# Designing a minibinder against a bacterial SRPBCC domain-containing protein

Target sequence: MKFEITTEILINAPIDIVWKTLTNFEDYKNWNPFIINVSGEAHQGGKINVTIQNDATSKMSFKALVLENQENKQFSWRGKLLVRGIFDGEHKFRLEQIASNQTKLIHSEAFSGILVKPFLKNLQTKTKPGFERMNHALKVKLERQ

Starting binder: SYDEVVERVPRLLRELNEPQPDPVRAERLKELIEVIRELRDKVKDEKYKEELKRLAERLERMLKEVEEKMQ

In silico complex, binder last:
Amino acid sequence: MKFEITTEILINAPIDIVWKTLTNFEDYKNWNPFIINVSGEAHQGGKINVTIQNDATSKMSFKALVLENQENKQFSWRGKLLVRGIFDGEHKFRLEQIASNQTKLIHSEAFSGILVKPFLKNLQTKTKPGFERMNHALKVKLERQ
Amino acid sequence: SYDEVVERVPRLLRELNEPQPDPVRAERLKELIEVIRELRDKVKDEKYKEELKRLAERLERMLKEVEEKMQ
Repeated sequence: MKFEITTEILINAPIDIVWKTLTNFEDYKNWNPFIINVSGEAHQGGKINVTIQNDATSKMSFKALVLENQENKQFSWRGKLLVRGIFDGEHKFRLEQIASNQTKLIHSEAFSGILVKPFLKNLQTKTKPGFERMNHALKVKLERQ
Repeated sequence: SYDEVVERVPRLLRELNEPQPDPVRAERLKELIEVIRELRDKVKDEKYKEELKRLAERLERMLKEVEEKMQ
């Protein structure tokens, strides 16, 4: 079973500033309402621990493998619940320069695995709005500067 | 009901993905295996039913590994 969430937002900031903010994981706890912690080795092939807050009562932590860390372009990781093939997610931040002071963030995740189908309602009603809250918080943070 | 079975899956996956003592992990794996078997019996798609059967067998092996560490 496969399912994809894709969101995007225009941010009135230079691409290198957006990238620096997105990859400054130590600061996430101060501004990011959805991804509240990312720790570990964030280089390509490194392993990280990610904690997300789907709603006020629900947190989830998982280990992930960093797939891509391409400066000013794309950061992605692959996480799993339990073992590979049950419920896997490939989370991506992709940046596109629109103008010198305007960047598009494409924030997406591709889900795959045997138990994705039972999760679809949760993904649509909790996970996707979480992406949108993070995107908006990033925009607000960067445009007040 | 199908809806009741499906609703147990996100909770169990969250719980199994946290640090936990082996006896607790074993009990959570047993519950997940039960849920997967119930789901298998309720779905009509034969390919998905077979996938759920294989998943249950995989989870049984994981359970045995955890139970061996408890001895």

Nothing here was tested in the laboratory: all structures and all effects on binding are computed predictions.

## Round 1: Pro10 to Arg, Asn17 to Ile, Leu32 to Ile

In the binder's first helix, Pro10 packed against target Phe119, while Asn17 touched target Leu81 and hydrogen-bonded to the backbone of Ser61 and Leu82. Leu32, in helix 2, grazed target Leu82.

Together the mutations were predicted to be strongly deleterious. No reliable binding arrangement emerged, though isoleucine's inability to make side-chain hydrogen bonds may have contributed.

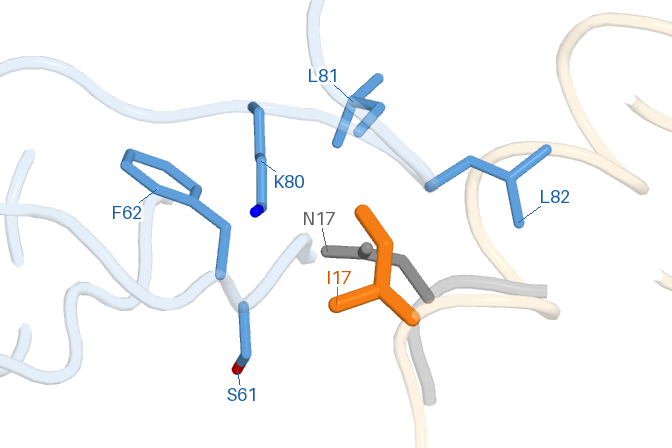
Asn17 to Ile, overlaid on the parent's pose near target Ser61, Leu81 and Leu82, with the old side chain gray, the new one orange and target residues blue. In every panel, a dashed line is a polar contact in that particular model; a bond that most other predictions lack is treated as absent in the text.

## Round 2: Asn17 to Ser, Leu32 to Glu

Asn17 bonded to the target backbone, and Leu32 lay at the fringe of target Leu82.

This pair was predicted to be highly deleterious, and its placement on the target was uncertain. Serine may be too short to replace asparagine, and glutamate may have disturbed a greasy environment.

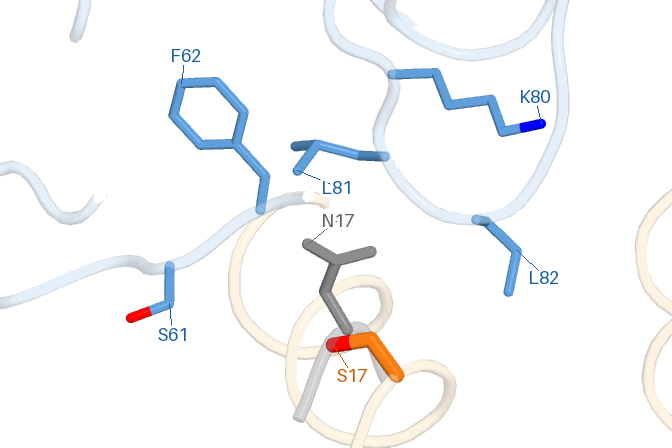
Asn17 to Ser, overlaid on the parent's pose beside target Ser61, Leu81 and Leu82.

## Round 3: Val43 to Thr, Tyr48 to Glu

Val43, in a binder loop, had no persistent target contact. Tyr48, in helix 3, packed against target Ile114 and Lys117 and hydrogen-bonded to the Ile114 backbone.

The predicted effect was strongly deleterious. Neither new residue engaged the target, although binder Glu51 now touched Ile114. Losing the ring, which combined packing with a hydrogen bond, was the likelier cause.

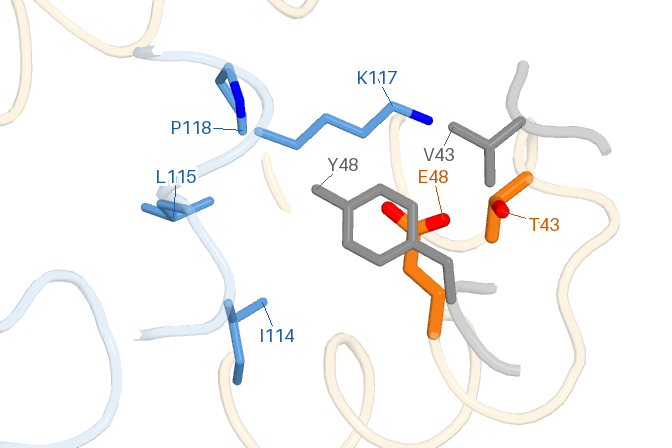
Tyr48 to Glu and Val43 to Thr, with target Ile114, Lys117 and Pro118.

## Round 4: Val6 to Trp, Arg14 to Met, Asn17 to Val

Along helix 1, Val6 touched target Pro118, Arg14 touched target Met60, and Asn17 made its two backbone bonds.

The combination was predicted to be severely deleterious. Trp6 kept Pro118, and Met14 reached both Met60 and target Phe119, but Val17 only packed against target Leu81. Extra nonpolar contact apparently could not replace the hydrogen bonds.

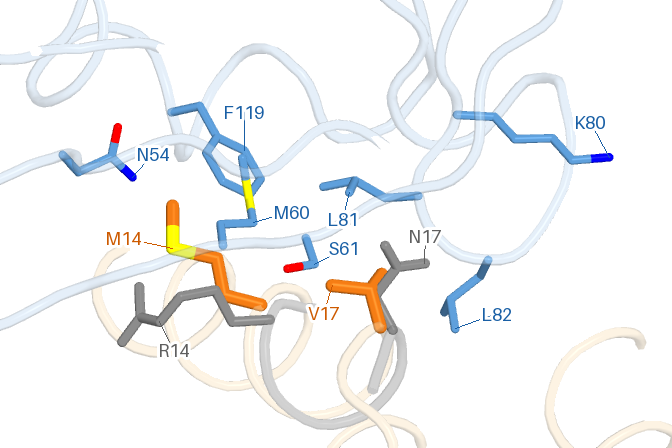
Asn17 to Val and Arg14 to Met, with target Met60, Ser61, Leu81 and Phe119.

## Round 5: Pro10 to Ile, Asn17 to Glu, Lys44 to Gly

Pro10 rested on target Phe119, and Asn17 linked the backbone of target Ser61 and Leu82. Lys44, in a loop, made no steady target contact.

These mutations were predicted to be strongly beneficial, and the variant became the parent. Ile10 packed against target Phe119 and Asn122. Glu17 kept the Leu81 contact and the Leu82 bond, while Gly44 stayed clear of the target.

Nearby, binder Tyr2 gained target Pro118, Val6 gained Phe119, and Asp3 formed a salt bridge with Lys121. Binder Leu13 and Arg58 lost target Leu115 and Val83, respectively. Proline disrupts helices, so replacing it plausibly seated helix 1 better, but no mutation was tested alone.

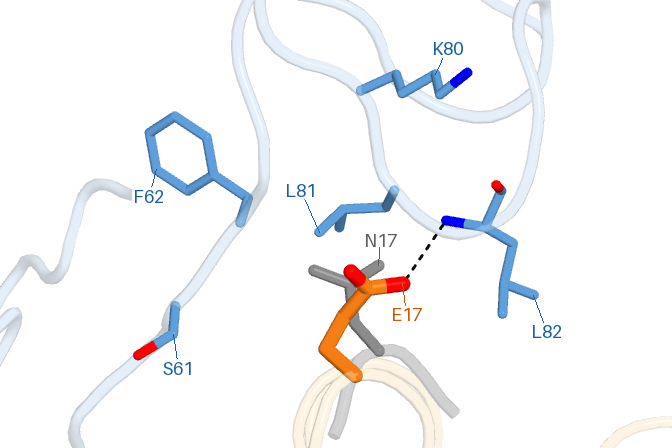
Asn17 to Glu, beside target Ser61, Leu81 and Leu82.

## Round 6: Arg14 to Ala, Ile33 to Ala

In the new parent, Arg14 packed against target Lys59 and Met60 and hydrogen-bonded to Ser58 and the Lys59 backbone. Ile33, in helix 2, had no lasting target contact.

The pair was predicted to be beneficial and was carried forward as the parent. Ala14 retained only Met60. Binder Arg58 regained target Val83, and Tyr48 lost target Lys117.

The contacts do not explain the gain. Alanine favors helices, and removing a positive charge near a target lysine may have helped.

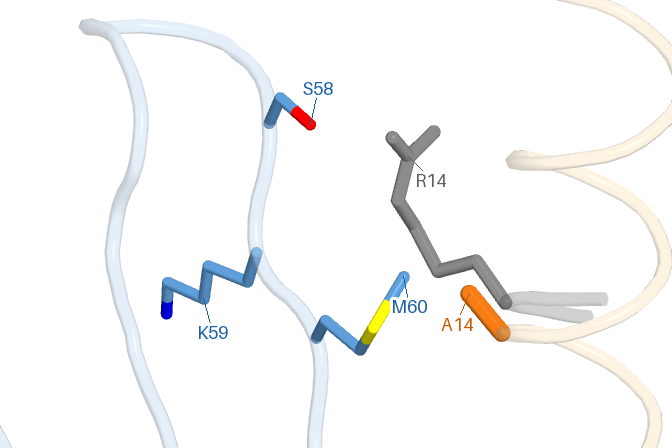
Arg14 to Ala, with target Ser58, Lys59 and Met60.

## Round 7: Glu7 to Asp, Leu55 to His

Glu7, in helix 1, formed a salt bridge with target Lys126. Leu55, in helix 3, sat against target Ile86, Ile114 and Leu115.

A strongly deleterious effect was predicted. The shorter Asp7 lost the bridge, and His55 lost Leu115, as did binder Ile36. A polar ring probably suited this hydrophobic cluster poorly.

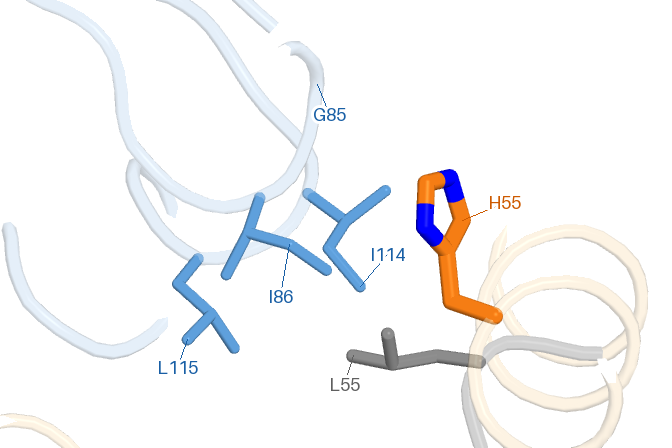
Leu55 to His, among target Ile86, Ile114 and Leu115.

## Round 8: Val6 to Gln, Glu17 to Val

Val6 packed against target Pro118 and Phe119, and Glu17 bonded to the backbone of target Leu82.

The changes were predicted to be markedly deleterious. Gln6 kept Phe119 and hydrogen-bonded to the Pro118 backbone, while Val17 touched only target Leu81. As in round 4, losing the Leu82 bond was a likely cost.

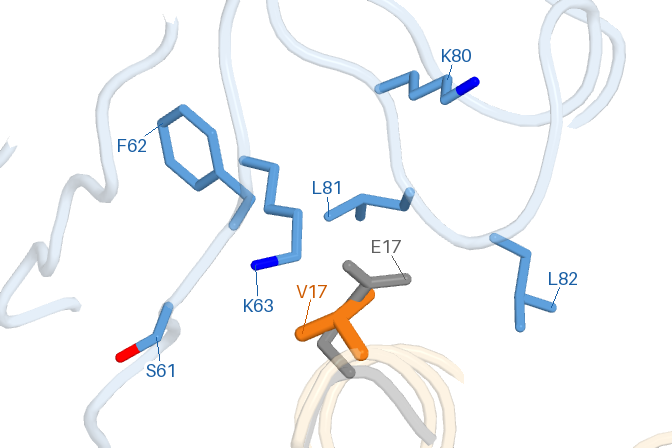
Glu17 to Val, near target Leu81 and Leu82.

## Round 9: Val9 to Trp, Glu17 to Leu

Val9, in helix 1, touched target Phe119, while Glu17 held target Leu81 and Leu82.

Here the prediction was strongly deleterious. Trp9 spread over target Leu115, Pro118 and Phe119, and Leu17 over Met60, Ser61 and Leu81. However, the Leu82 bond vanished, and binder Val6 and Leu13 lost Phe119, suggesting that the tryptophan crowded its neighbors.

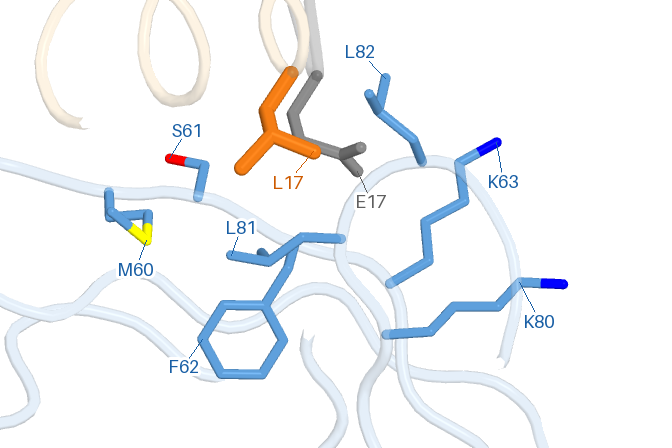
Glu17 to Leu, with target Met60, Ser61, Leu81 and Leu82.

## Round 10: Leu13 to Phe, Arg25 to Thr

Leu13, in helix 1, bridged target Leu81, Leu82 and Phe119. Arg25, in helix 2, only brushed Leu82.

The variant was predicted to be deleterious. Phe13 exchanged Phe119 for target Ile86 and Leu115, and Thr25 made no steady contact. Binder Glu17 lost both its packing and its backbone bond, perhaps displaced by the larger ring.

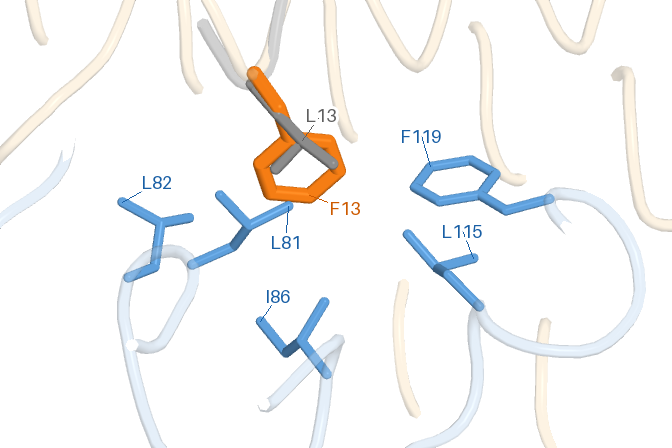
Leu13 to Phe, among target Leu81, Leu82, Ile86, Leu115 and Phe119.

## Round 11: Ala14 to Met, Ile36 to Phe

Ala14 touched target Met60, and Ile36, in helix 2, touched target Leu115.

Enlarging both was predicted to be highly deleterious. Met14 added target Leu81, and Phe36 kept Leu115. With no contact lost, the cause was unclear, though crowding was possible.

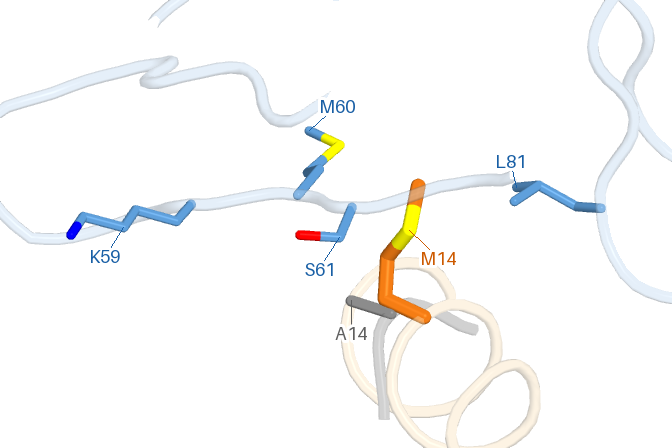
Ala14 to Met, beside target Met60 and Leu81.

## Round 12: Leu16 to Gln, Glu17 to Leu, Leu39 to Val

Leu16, in helix 1, packed against target Leu82, whose backbone Glu17 bonded. Leu39, in helix 2, met target Pro118.

This set was predicted to be severely deleterious and yielded no dependable model of the complex. Weakening both the nonpolar and the polar hold on Leu82 may have been responsible.

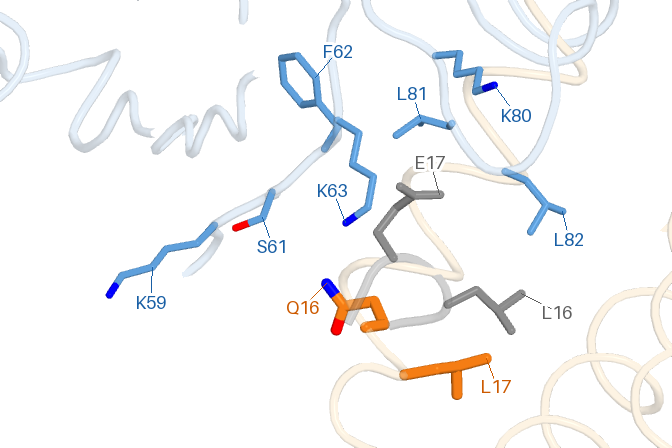
Glu17 to Leu and Leu16 to Gln, overlaid on the parent's pose near target Leu81 and Leu82.

## Round 13: Tyr2 to Met, Asp3 to Tyr

At the start of helix 1, Tyr2 leaned on target Pro118 and Asp3 paired with target Lys121.

The predicted outcome was strongly deleterious. Met2 made no steady contact, and Tyr3 merely skimmed target Lys126. Losing ring packing and a salt bridge probably loosened this end of the helix.

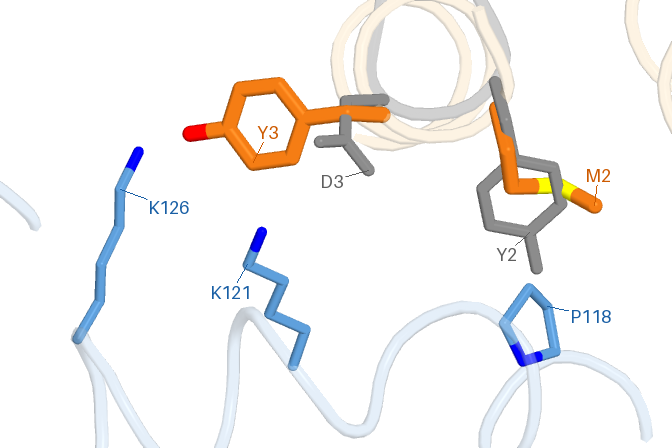
Asp3 to Tyr and Tyr2 to Met, with target Pro118, Lys121 and Lys126.

## Round 14: Leu29 to Lys, Leu39 to Lys, Leu55 to Trp

Leu29, in helix 2, had no regular target partner. Leu39 contacted target Pro118, and Leu55 the cluster around target Ile114.

Replacing all three was predicted to be sharply deleterious, and the binder could not be placed with confidence. Charge and bulk at these leucine sites may have disrupted the fold or the interface.

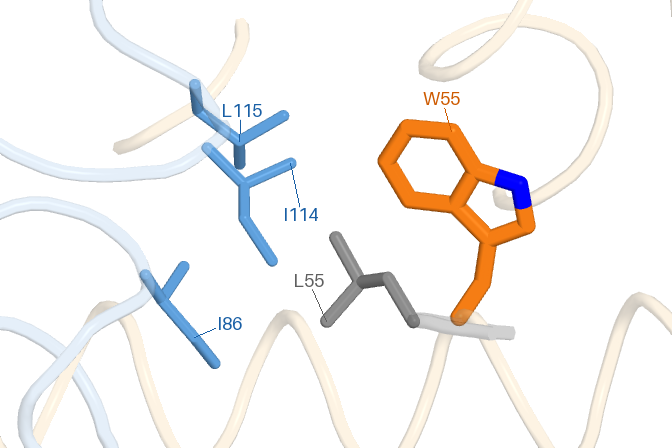
Leu55 to Trp, overlaid on the parent's pose with target Ile86, Ile114 and Leu115.

## Round 15: Glu7 to Leu, Leu52 to Met, Arg58 to Tyr

Glu7 paired with target Lys126. In helix 3, Leu52 grazed target Ile114 and Leu115, and Arg58 packed against target Val83.

The net effect was predicted to be deleterious. Met52 packed more fully and Tyr58 kept Val83, but Leu7 could form no salt bridge, and binder Met62 lost target Leu82. Those losses probably outweighed the added packing.

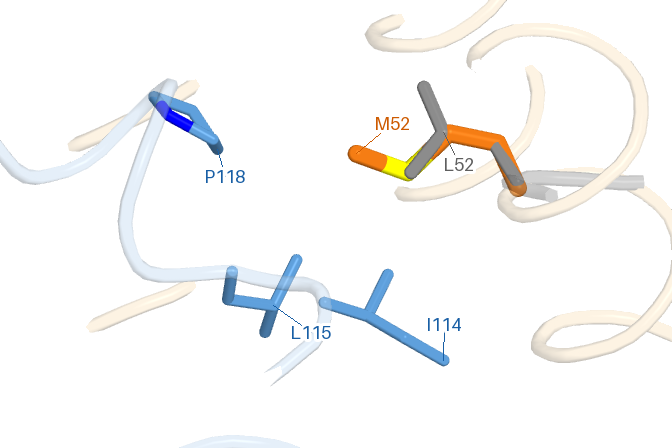
Leu52 to Met, near target Ile114, Leu115 and Pro118.

## Round 16: Tyr2 to Ile, Ala14 to Leu, Arg58 to Leu

Tyr2, Ala14 and Arg58 touched target Pro118, Met60 and Val83, respectively.

These mutations were predicted to be deleterious. Leu14 added target Leu81, but Ile2 lost Pro118, Leu58 barely reached Val83, and binder Met62 lost target Leu82. The shorter side chains at 2 and 58 apparently lacked the reach.

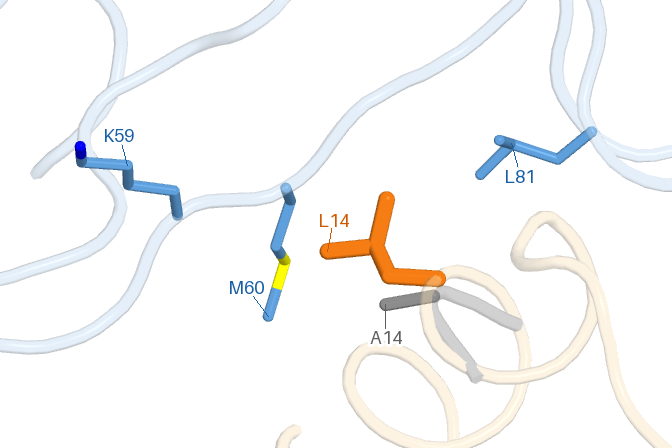
Ala14 to Leu, beside target Met60 and Leu81.

## Round 17: Asp3 to Leu, Glu18 to Asn

Asp3 formed a salt bridge with target Lys121, while Glu18, in the loop after helix 1, brushed target Ser61.

A deleterious effect was predicted. Asn18 behaved much like Glu18, and Leu3 hardly touched Lys121, pointing to the lost charge pair as the likelier cause.

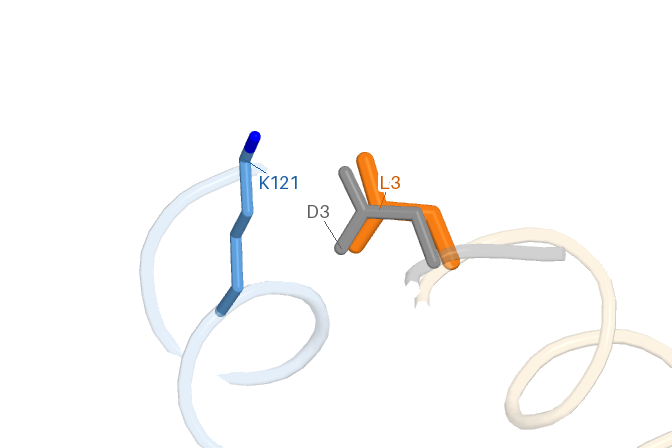
Asp3 to Leu, with target Lys121.

## Round 18: Leu55 to Trp, Leu59 to Gly

In helix 3, Leu55 contacted target Ile86, Ile114 and Leu115, and Leu59 lightly touched target Leu82.

The pair was predicted to be strongly deleterious. Gly59 made no steady contact, Trp55 and binder Ile36 lost Leu115, and binder Leu13 lost target Phe119, although Asp45 gained a salt bridge with target Lys117. As with histidine, a ring at 55 seemed to fit poorly, and glycine may have weakened the helix.

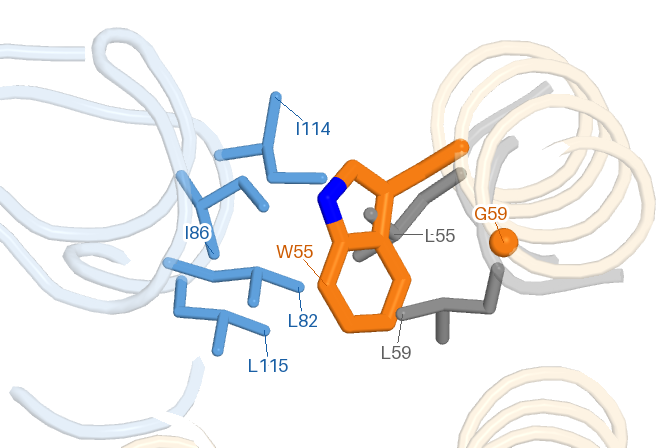
Leu55 to Trp and Leu59 to Gly, with target Leu82, Ile86, Ile114 and Leu115.

## The final design

The best design was the parent from round 6, carrying Pro10 to Ile, Arg14 to Ala, Asn17 to Glu, Ile33 to Ala and Lys44 to Gly. Its interface was modelled with confidence, and together these mutations were predicted to be strongly beneficial relative to the start.

Final binder: SYDEVVERVIRLLAELEEPQPDPVRAERLKELAEVIRELRDKVGDEKYKEELKRLAERLERMLKEVEEKMQ

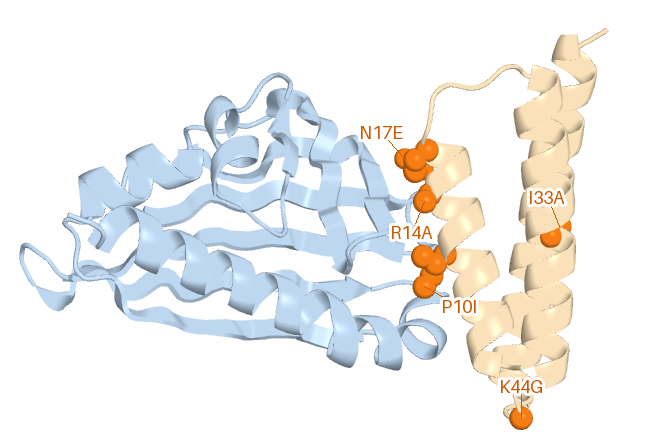
The final complex, with the target pale blue, the binder pale orange and side chains that differ from the start as orange spheres.

## What this target wants from a binder

The predictions favor medium-sized nonpolar side chains at the center. Binder Val6, Val9, Ile10 and Leu13 covered target Phe119, while Leu13, Leu16 and Met62 met target Leu82. Binder Ile36 and Leu55 shared target Leu115, and Leu39 touched Pro118.

Around this center, they favor glutamate at binder position 17, bonding to the target's Leu82 backbone, and acidic Asp3 and Glu7 facing target Lys121 and Lys126. They also favor tyrosines at 2 and 48, against target Pro118 and Ile114, a small alanine at 14, and the long Arg58 beside target Val83.

They argue against nonpolar residues or serine at 17, rings at 9, 13, 36 or 55, losing the salt bridges, and probably proline within helix 1. Because mutations always came in groups, each preference is an inference.